Tuning a nanobody against a BspA family surface protein

The target was a BspA family leucine-rich repeat surface protein from Enterocloster, possibly a single domain of it. The site lay near the start of the chain, where short helices and loops mix hydrophobic side chains with acidic ones.

Target sequence: MWSEMIVTLKPINIGALADWDTGNVTDMSSMFDGCSSLTDLNALINWDTSAVNNMKAMFNGISQLTDTSALNDWDILNTSNFTNMFLNCPSHPEFTKRPGTWDGNGTFIPSA

Starting nanobody: QVQLQESGGGLVQAGGSLRLSCAASGQNISTFIMGWFRQAPGKEREFVALIGPKGRRTYYADSVQGRFTISRDNAETTVYLQMNSLKPEDTAVYYCAAIGLRLGGGPALRLYWGQGTQVTVSS

The predicted pose of the binder on its target:
């Protein structure tokens, strides 16, 4: 499933995802893992992430991802797993709704 | 569980038109991103067209831009591909795809494929 999903999404603009109703999604782990042609995440700016618990490796390996600011205002208060969310990415967001720091493996570590 | 069945394929002369249909069953597709892909013999499956869940946003491969139109009718749970100005290089098996969000446990994305319908464009 994940390898087929990566092949399917790689050649397309993720703008088609902008209108998805994400408010009931609880697991976004590895959703864009290996989507190496992406340079920004602007299509995702209005996603409702308030129900998401798991974002493990969500953007792992996107070596061209130089602008992650679209995610800054995501509601990630319910997320408990940020492991390697931006591993092997040149940038990560600066979350505005939850204090924390980023480690060297692209994992967000909430302050408490 | 989503099941997808394509129809409308066939043999057509270059310059002609065909309209493909993809009927969905098992789940309502109104929340799914829907698309068309194609595969010629000996080649990898390639992207053709994509349409967002609300039908507002459409995307096309460069090779079909301006000739093909994707649309959807969520009330009838059907996705269409209008193919105009067909060329021999459009010859392929055309697959409908549905990309959905998983609610609850497990990874967020689910991908479903149809069985395919043959389109043959003769010169």
């Amino acid at each position: 499933m994940w390898s087929e999903m990566i092949v399917t999404l790689k050649p397309i603009n993720i703008g088609a995802l902008a209108d998805w109703d994400t408010g009931n999604v609880t697991d976004m782990s590895s959703m864009f893992d290996g989507c190496s042609s992406l340079t920004d995440l602007n299509a995702l700016i209005n996603w409702d992430t308030s129900a998401v618990n798991n974002m493990k490796a969500m953007f792992n390996g996107i070596s061209q991802l130089t602008d992650t600011s679209a995610l800054n205002d995501w509601d990630i208060l319910n997320t408990s797993n940020f492991t390697n969310m931006f591993l092997n990415c040149p940038s990560h967001p600066e979350f505005t709704k939850r204090p924390g720091t980023w480690d060297g493996n692209g994992t967000f570590i909430p302050s408490a | 569980q989503v099941q997808l069945q394509e129809s409308g394929g066939g043999l057509v002369q270059a310059g002609g038109s065909l309209r493909l249909s993809c009927a969905a069953s098992g789940q309502n597709i109104s929340t799914f991103i829907m698309g068309w892909f194609r595969q010629a013999p000996g080649k990898e499956r390639e992207f053709v067209a994509l349409i967002g869940p609300k039908g507002r946003r459409t995307y096309y491969a460069d090779s079909v831009q301006g000739r093909f139109t994707i649309s959807r009718d969520n009330a009838e749970t059907t996705v269409y591909l209008q193919m105009n100005s067909l060329k021999p290089e459009d010859t392929a098996v055309y697959y409908c795809a549905a990309i959905g969000l998983r609610l609850g446990g497990g990874p967020a994305l689910r991908l479903y494929w149809g069985q395919g319908t043959q389109v043959t464009v003769s010169s």

Both chains are numbered sequentially, without an antibody numbering scheme. All structures and binding effects here came from prediction, and none was measured in a laboratory. Each mutant was compared with the parent sequence, meaning the best design up to that point. Swapped residues always belong to the binder, and the residues they touch belong to the target.

The first mutant was T31N/I99M. In CDR1, the backbone of T31 hydrogen-bonded to W20, while I99 in CDR3 rested on M5 and W20. For this variant, the predicted strength of binding grew greatly, and it became the parent sequence. N31 kept the backbone bond and added one to the backbone of D21, and M99 lay against W2 and M5. An extra polar anchor and a more flexible hydrophobic side chain could both have helped.

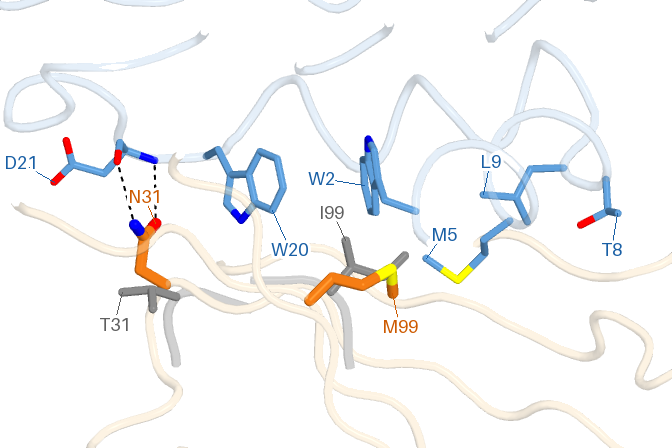
T31N/I99M near target W2, M5, W20 and D21, with old side chains gray, new ones orange and target residues blue. Dashes in these pictures mark polar contacts in a single prediction; the discussion ignores those that don't recur across predictions.

Next came P53N/R57K/L103S/L111F. In CDR2, P53 touched D19 and W20, and R57 touched A18 and formed a salt bridge with D19. In CDR3, L103 met N24 and V25, and L111 met M5. With these swaps, the binder was expected to bind more tightly, and all four were carried forward. N53 hydrogen-bonded to the backbone of D19 and W20, which proline cannot do. K57 kept only A18, S103 kept only N24, and F111 reached M1 and W2. The binder's K54 also paired with D21. The new polar contacts may have outweighed the lost salt bridge.

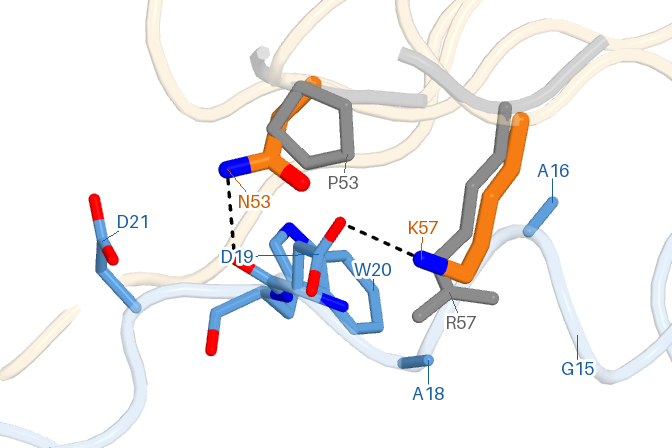
P53N and R57K beside target A18, D19, W20 and D21.

I33V/Y59W/L101I/G106E touched all three CDRs. I33 had covered A16, L17 and W20, while Y59 lay along I12, N13, G15 and A16. L101 sat on W20, T22 and V25, and G106 grazed D27. Once these swaps were in the sequence, predicted affinity was lower. V33 lost L17, W59 lost I12 and N13, I101 traded T22 for M31, and E106 put a negative charge beside D27. Poorer packing and repulsion were both plausible causes.

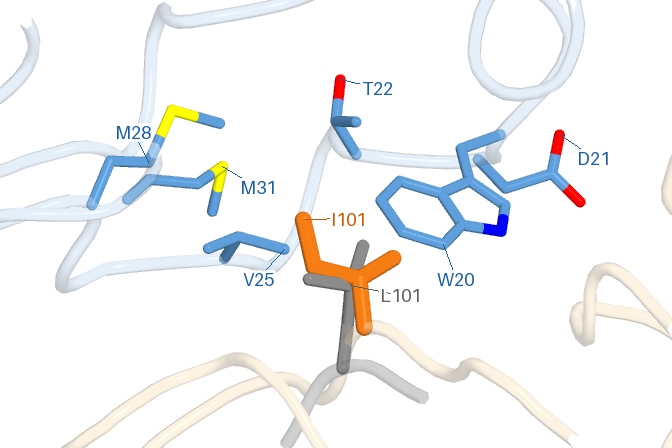
L101I among target W20, T22, V25 and M31.

L101I was then tried alone, replacing the leucine on W20, T22 and V25. This variant was predicted to bind less strongly. Isoleucine again reached M31 and left T22. The two side chains are equal in size, so branching nearer the backbone apparently suited this patch less well.

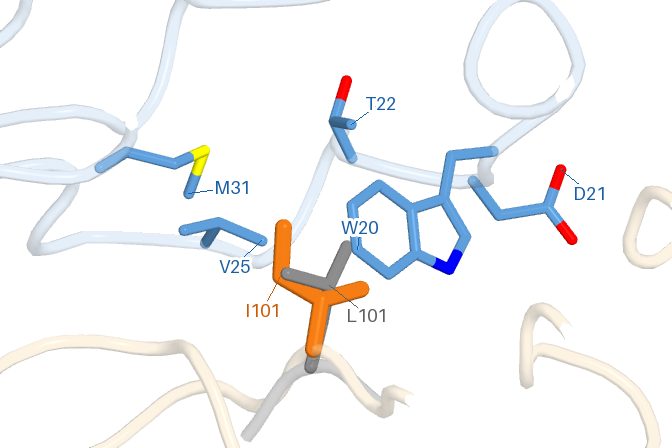
L101I with target W20, D21, T22, V25 and M31.

G52V/G104Q replaced two glycines that only brushed A16 and T26, respectively. Predicted binding strength shrank sharply. V52 pressed on A16 and Q104 gained little, while the binder's N53 lost its bond to D19 and its L50 left A16. Added bulk may have displaced CDR2, though neither swap was tested alone.

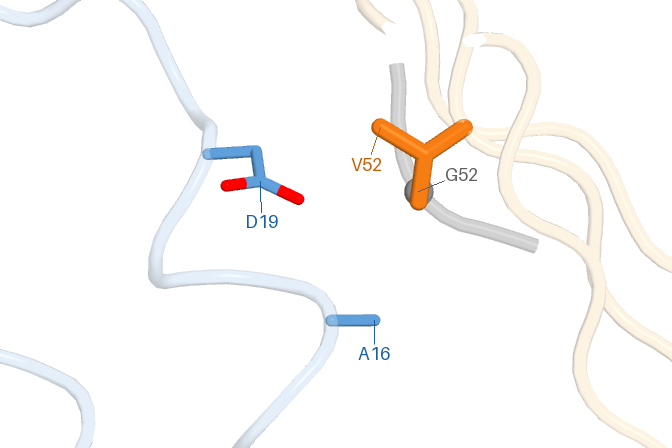
G52V near target A16 and D19.

F111I replaced the ring lying on M1 and W2. With this swap, the binder was expected to bind less tightly. I111 touched only M5, suggesting that this contact did not make up for the ones given up at the start of the target chain.

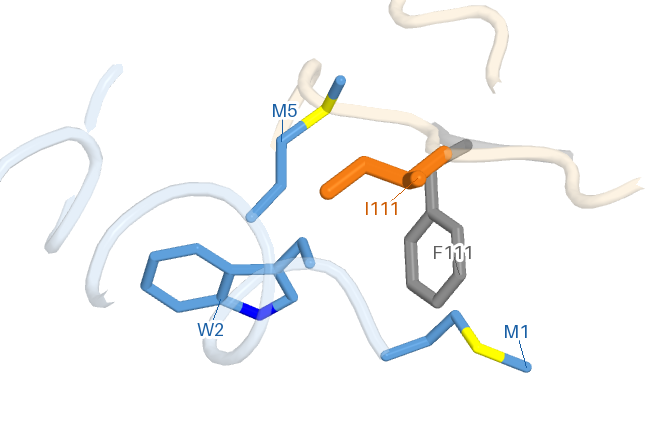
F111I beside target M1, W2 and M5.

In N31M/R56F/L101I/G106A, the old residues were N31, bonded to W20 and D21; R56, salt-bridged to D19; L101, on its patch around W20; and G106, at the edge of D27. With these swaps in the sequence, predicted affinity was far lower. No reliable bound arrangement emerged. Removing two polar side chains on top of the unfavorable L101I may have been too much.

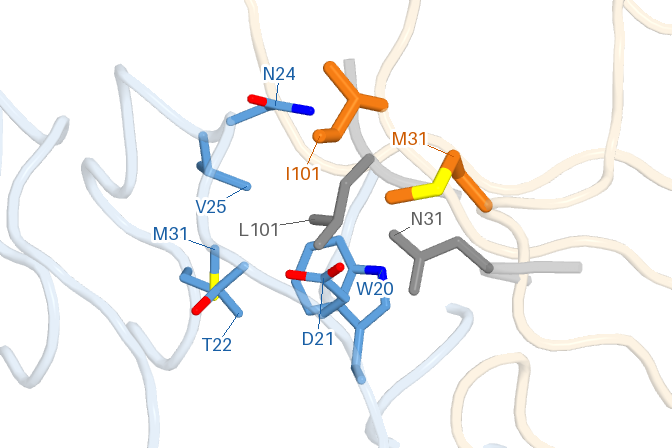
N31M and L101I near target W20, D21, T22 and V25.

L50D changed a CDR2 leucine that rested on A16. The variant was predicted to bind about as strongly, and the parent sequence was kept. D50 hardly reached A16, while the binder's F37 picked up L9 and its M99 picked up I6. Either the leucine contributed little or these contacts compensated.

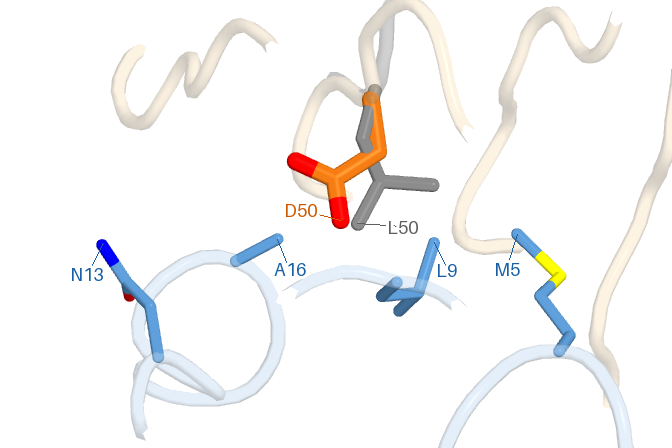
L50D near target M5, L9, N13 and A16.

N31H/I33F/R102M/A108M altered N31, with its bonds to W20 and D21, and I33, which covered A16, L17 and W20. R102 had no lasting contact, and A108 bonded backbone to backbone with D27. Computed binding strength shrank greatly, and the nanobody could not be placed with confidence. Larger side chains may have crowded the region around W20, but no single swap could be blamed.

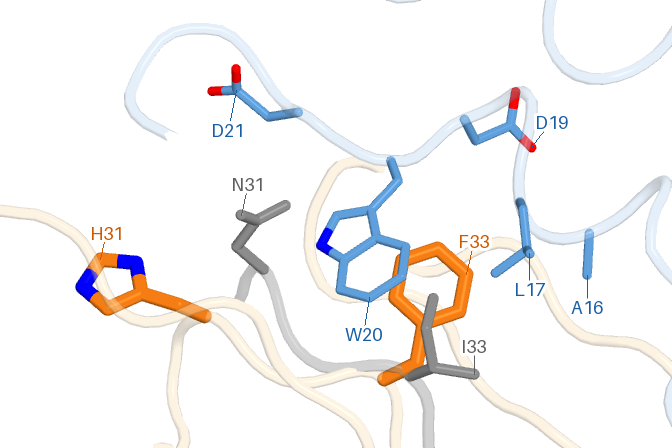
N31H and I33F near target A16, L17, W20 and D21.

R110Y replaced a CDR3 arginine that just skimmed W2. The binder was expected to bind about as tightly, and the swap was not kept. Y110 found no stable partner, so this position seemed peripheral.

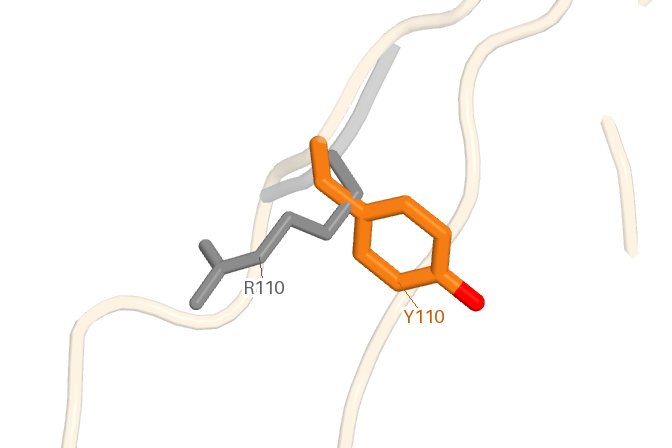
R110Y, with no target residue close enough to be drawn.

G106K/P107F changed two CDR3 residues lightly touching D27, with P107 also near S29. Once both were in place, predicted affinity was much lower. K106 made no salt bridge with D27, and F107 settled on V25. The binder's A108 lost its backbone bond to D27, and its M99 left W20. Glycine and proline strongly influence loop shape, so replacing them probably rearranged CDR3.

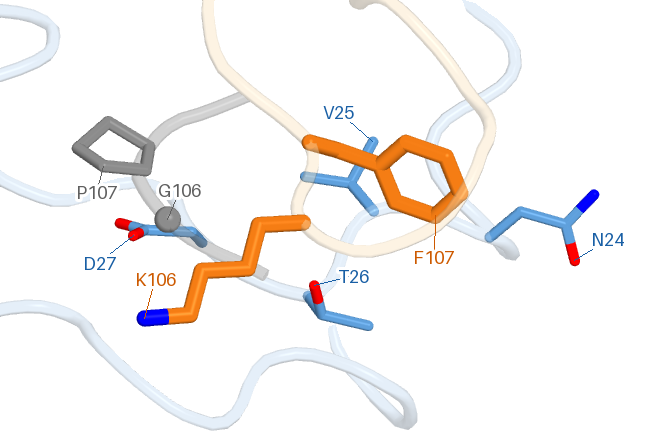
G106K/P107F near target V25, T26 and D27, with the old binder laid onto the new pose.

L50V/R110W revisited the leucine on A16 and the arginine skimming W2. This variant was predicted to bind about as strongly, so the parent sequence stayed. V50 still met A16, and W110 had no consistent contact, in keeping with the earlier tolerance at both positions.

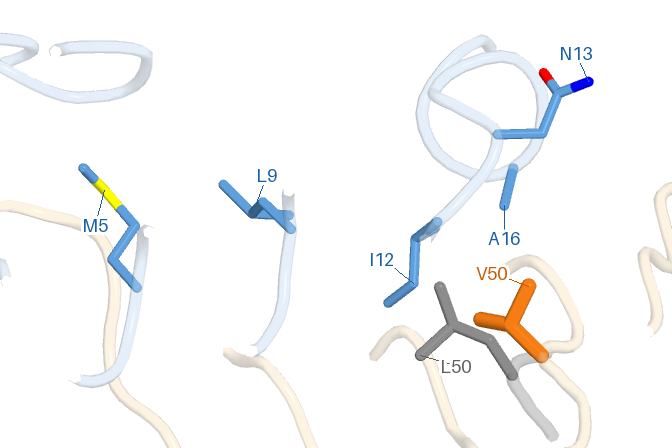
L50V near target I12, N13 and A16.

Then came K54Y/K57Q/Y59Q/L109K. K54 touched D19 and paired with D21, K57 touched A18, Y59 spanned I12, N13, G15 and A16, and L109 lay on W20 and M31. The modelled strength of binding fell steeply. Every new residue formed hydrogen bonds: Y54 to D21, Q57 to the backbone of G15 and A16, Q59 to N13, and K109 to the backbone of S30 and M31. These apparently could not repay the loss of a salt bridge, a broad aromatic contact and the leucine on W20.

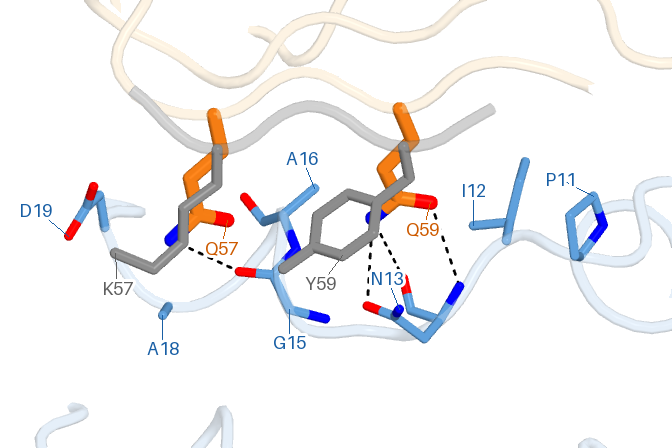
K57Q and Y59Q along target N13, G15, A16 and A18.

F111D put a small acid in place of the ring on M1 and W2. The binder was expected to bind more tightly, and this became the parent sequence. D111 hydrogen-bonded to S3 and to the backbone of E4 and M5, and the binder's M99, L109 and W113 gained contacts nearby. E4 and M5 begin a helix, where backbone NH groups lack partners, so the carboxylate likely capped it in a way that neither phenylalanine nor isoleucine could.

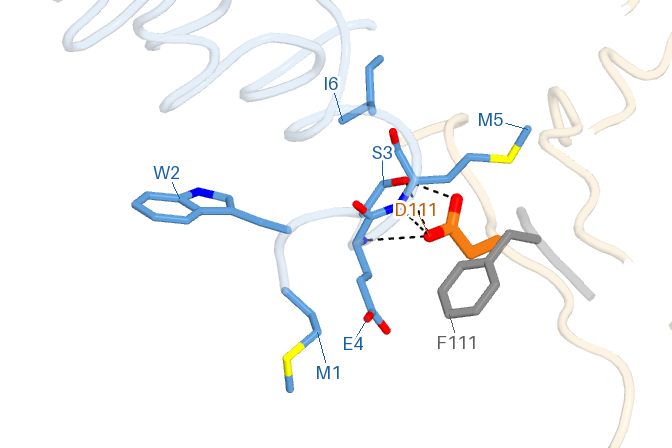
F111D beside target S3, E4 and M5.

L50R changed the leucine that now touched both N13 and A16. With arginine there, predicted affinity was far lower, and no trustworthy complex was found. Since aspartate and valine had been tolerated in the previous parent sequence, arginine's length or positive charge was the likely problem.

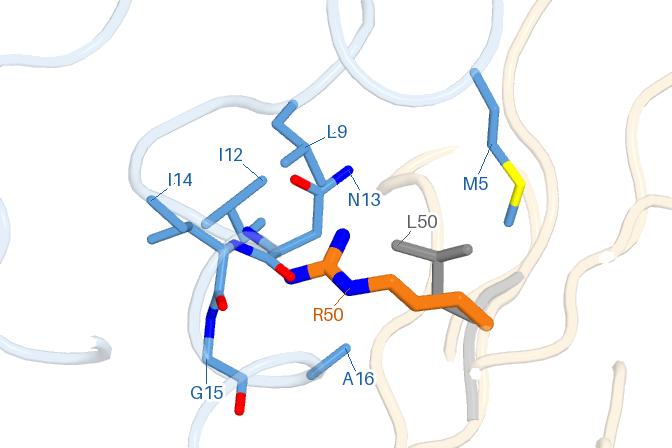
L50R near target L9, N13 and A16, with the variant laid onto the earlier design's pose.

G52I/D111N replaced the glycine brushing A16 and the aspartate bonded to S3, E4 and M5. The variant was predicted to bind far less strongly, and its placement was uncertain. A neutral amide could have weakened the helix cap, but bulk at position 52 had also accompanied a large predicted loss before, so the cause stayed open.

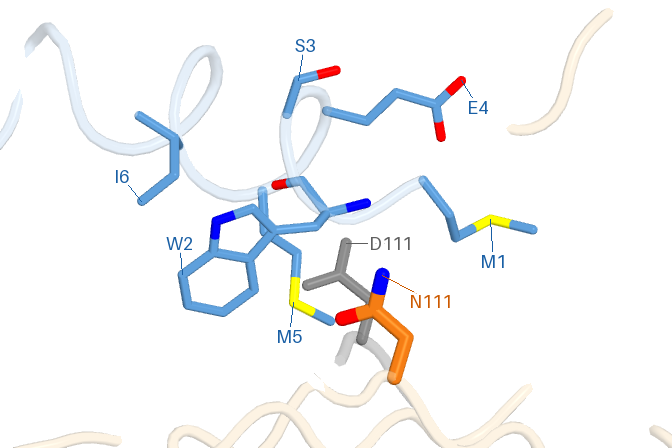
D111N beside target S3, E4 and M5.

K54R/K57R/G100A/L109Y changed K54, paired with D21, and K57, which in this parent sequence paired with D19. G100 grazed W20, and L109 touched S3, I6, W20 and M31. Predicted binding strength shrank. Both arginines kept the salt bridges, and A100 still hardly met W20. Y109 bonded to the backbone of M31 but lost W20, as lysine had, making it a reasonable though unproven suspect.

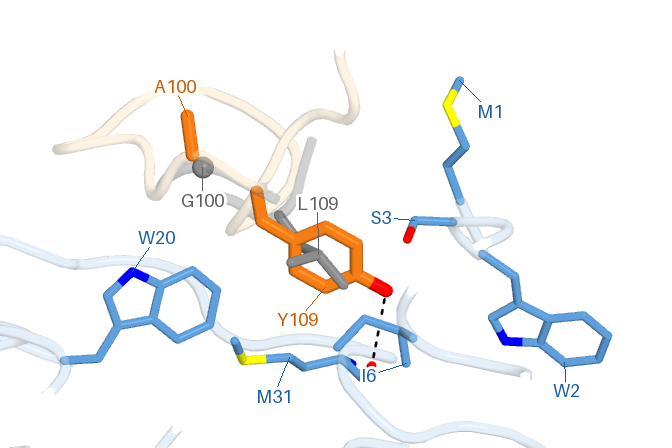
G100A and L109Y near target S3, I6, W20 and M31.

The best design overall was the F111D mutant, which differed from the start by T31N/P53N/R57K/I99M/L103S/L111D. It had a confidently modelled interface and was predicted to bind far more strongly than the starting nanobody.

Final sequence: QVQLQESGGGLVQAGGSLRLSCAASGQNISNFIMGWFRQAPGKEREFVALIGNKGRKTYYADSVQGRFTISRDNAETTVYLQMNSLKPEDTAVYYCAAMGLRSGGGPALRDYWGQGTQVTVSS

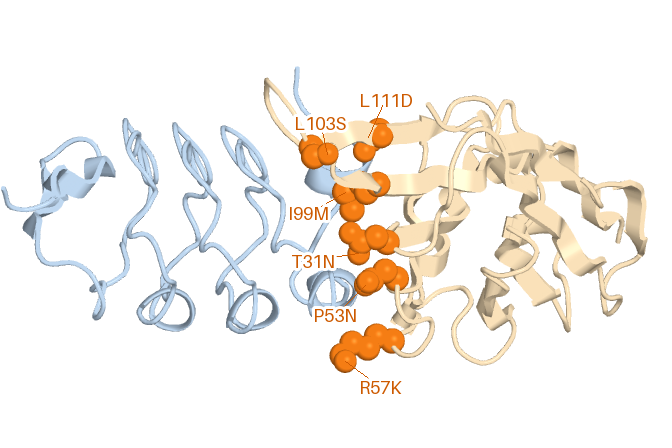
The whole final complex, with the target pale blue, the binder pale orange and side chains that differ from the start as orange spheres.

On this target, the predictions favored hydrophobic cover around W20 from the binder's I33, M99, L101 and L109, with leucine preferred to isoleucine at 101. Along the target's D19 to D21 stretch, they favored asparagines at binder positions 31 and 53 to bond with the backbone, and positive charges at 54, 56 and 57 to meet the acids. The binder's Y59 lay across target I12 to A16, and its A108 backbone held D27. Most of this support came from combined swaps, whereas the predicted benefit of aspartate at 111, facing the helix start, was shown alone.

Binder position 110 was tolerant, and position 50 accepted small side chains. The predictions argued against arginine at 50 and, less certainly, against bulk at 52, replacing G106 and P107, or trading contact with the target's W20 for extra hydrogen bonds.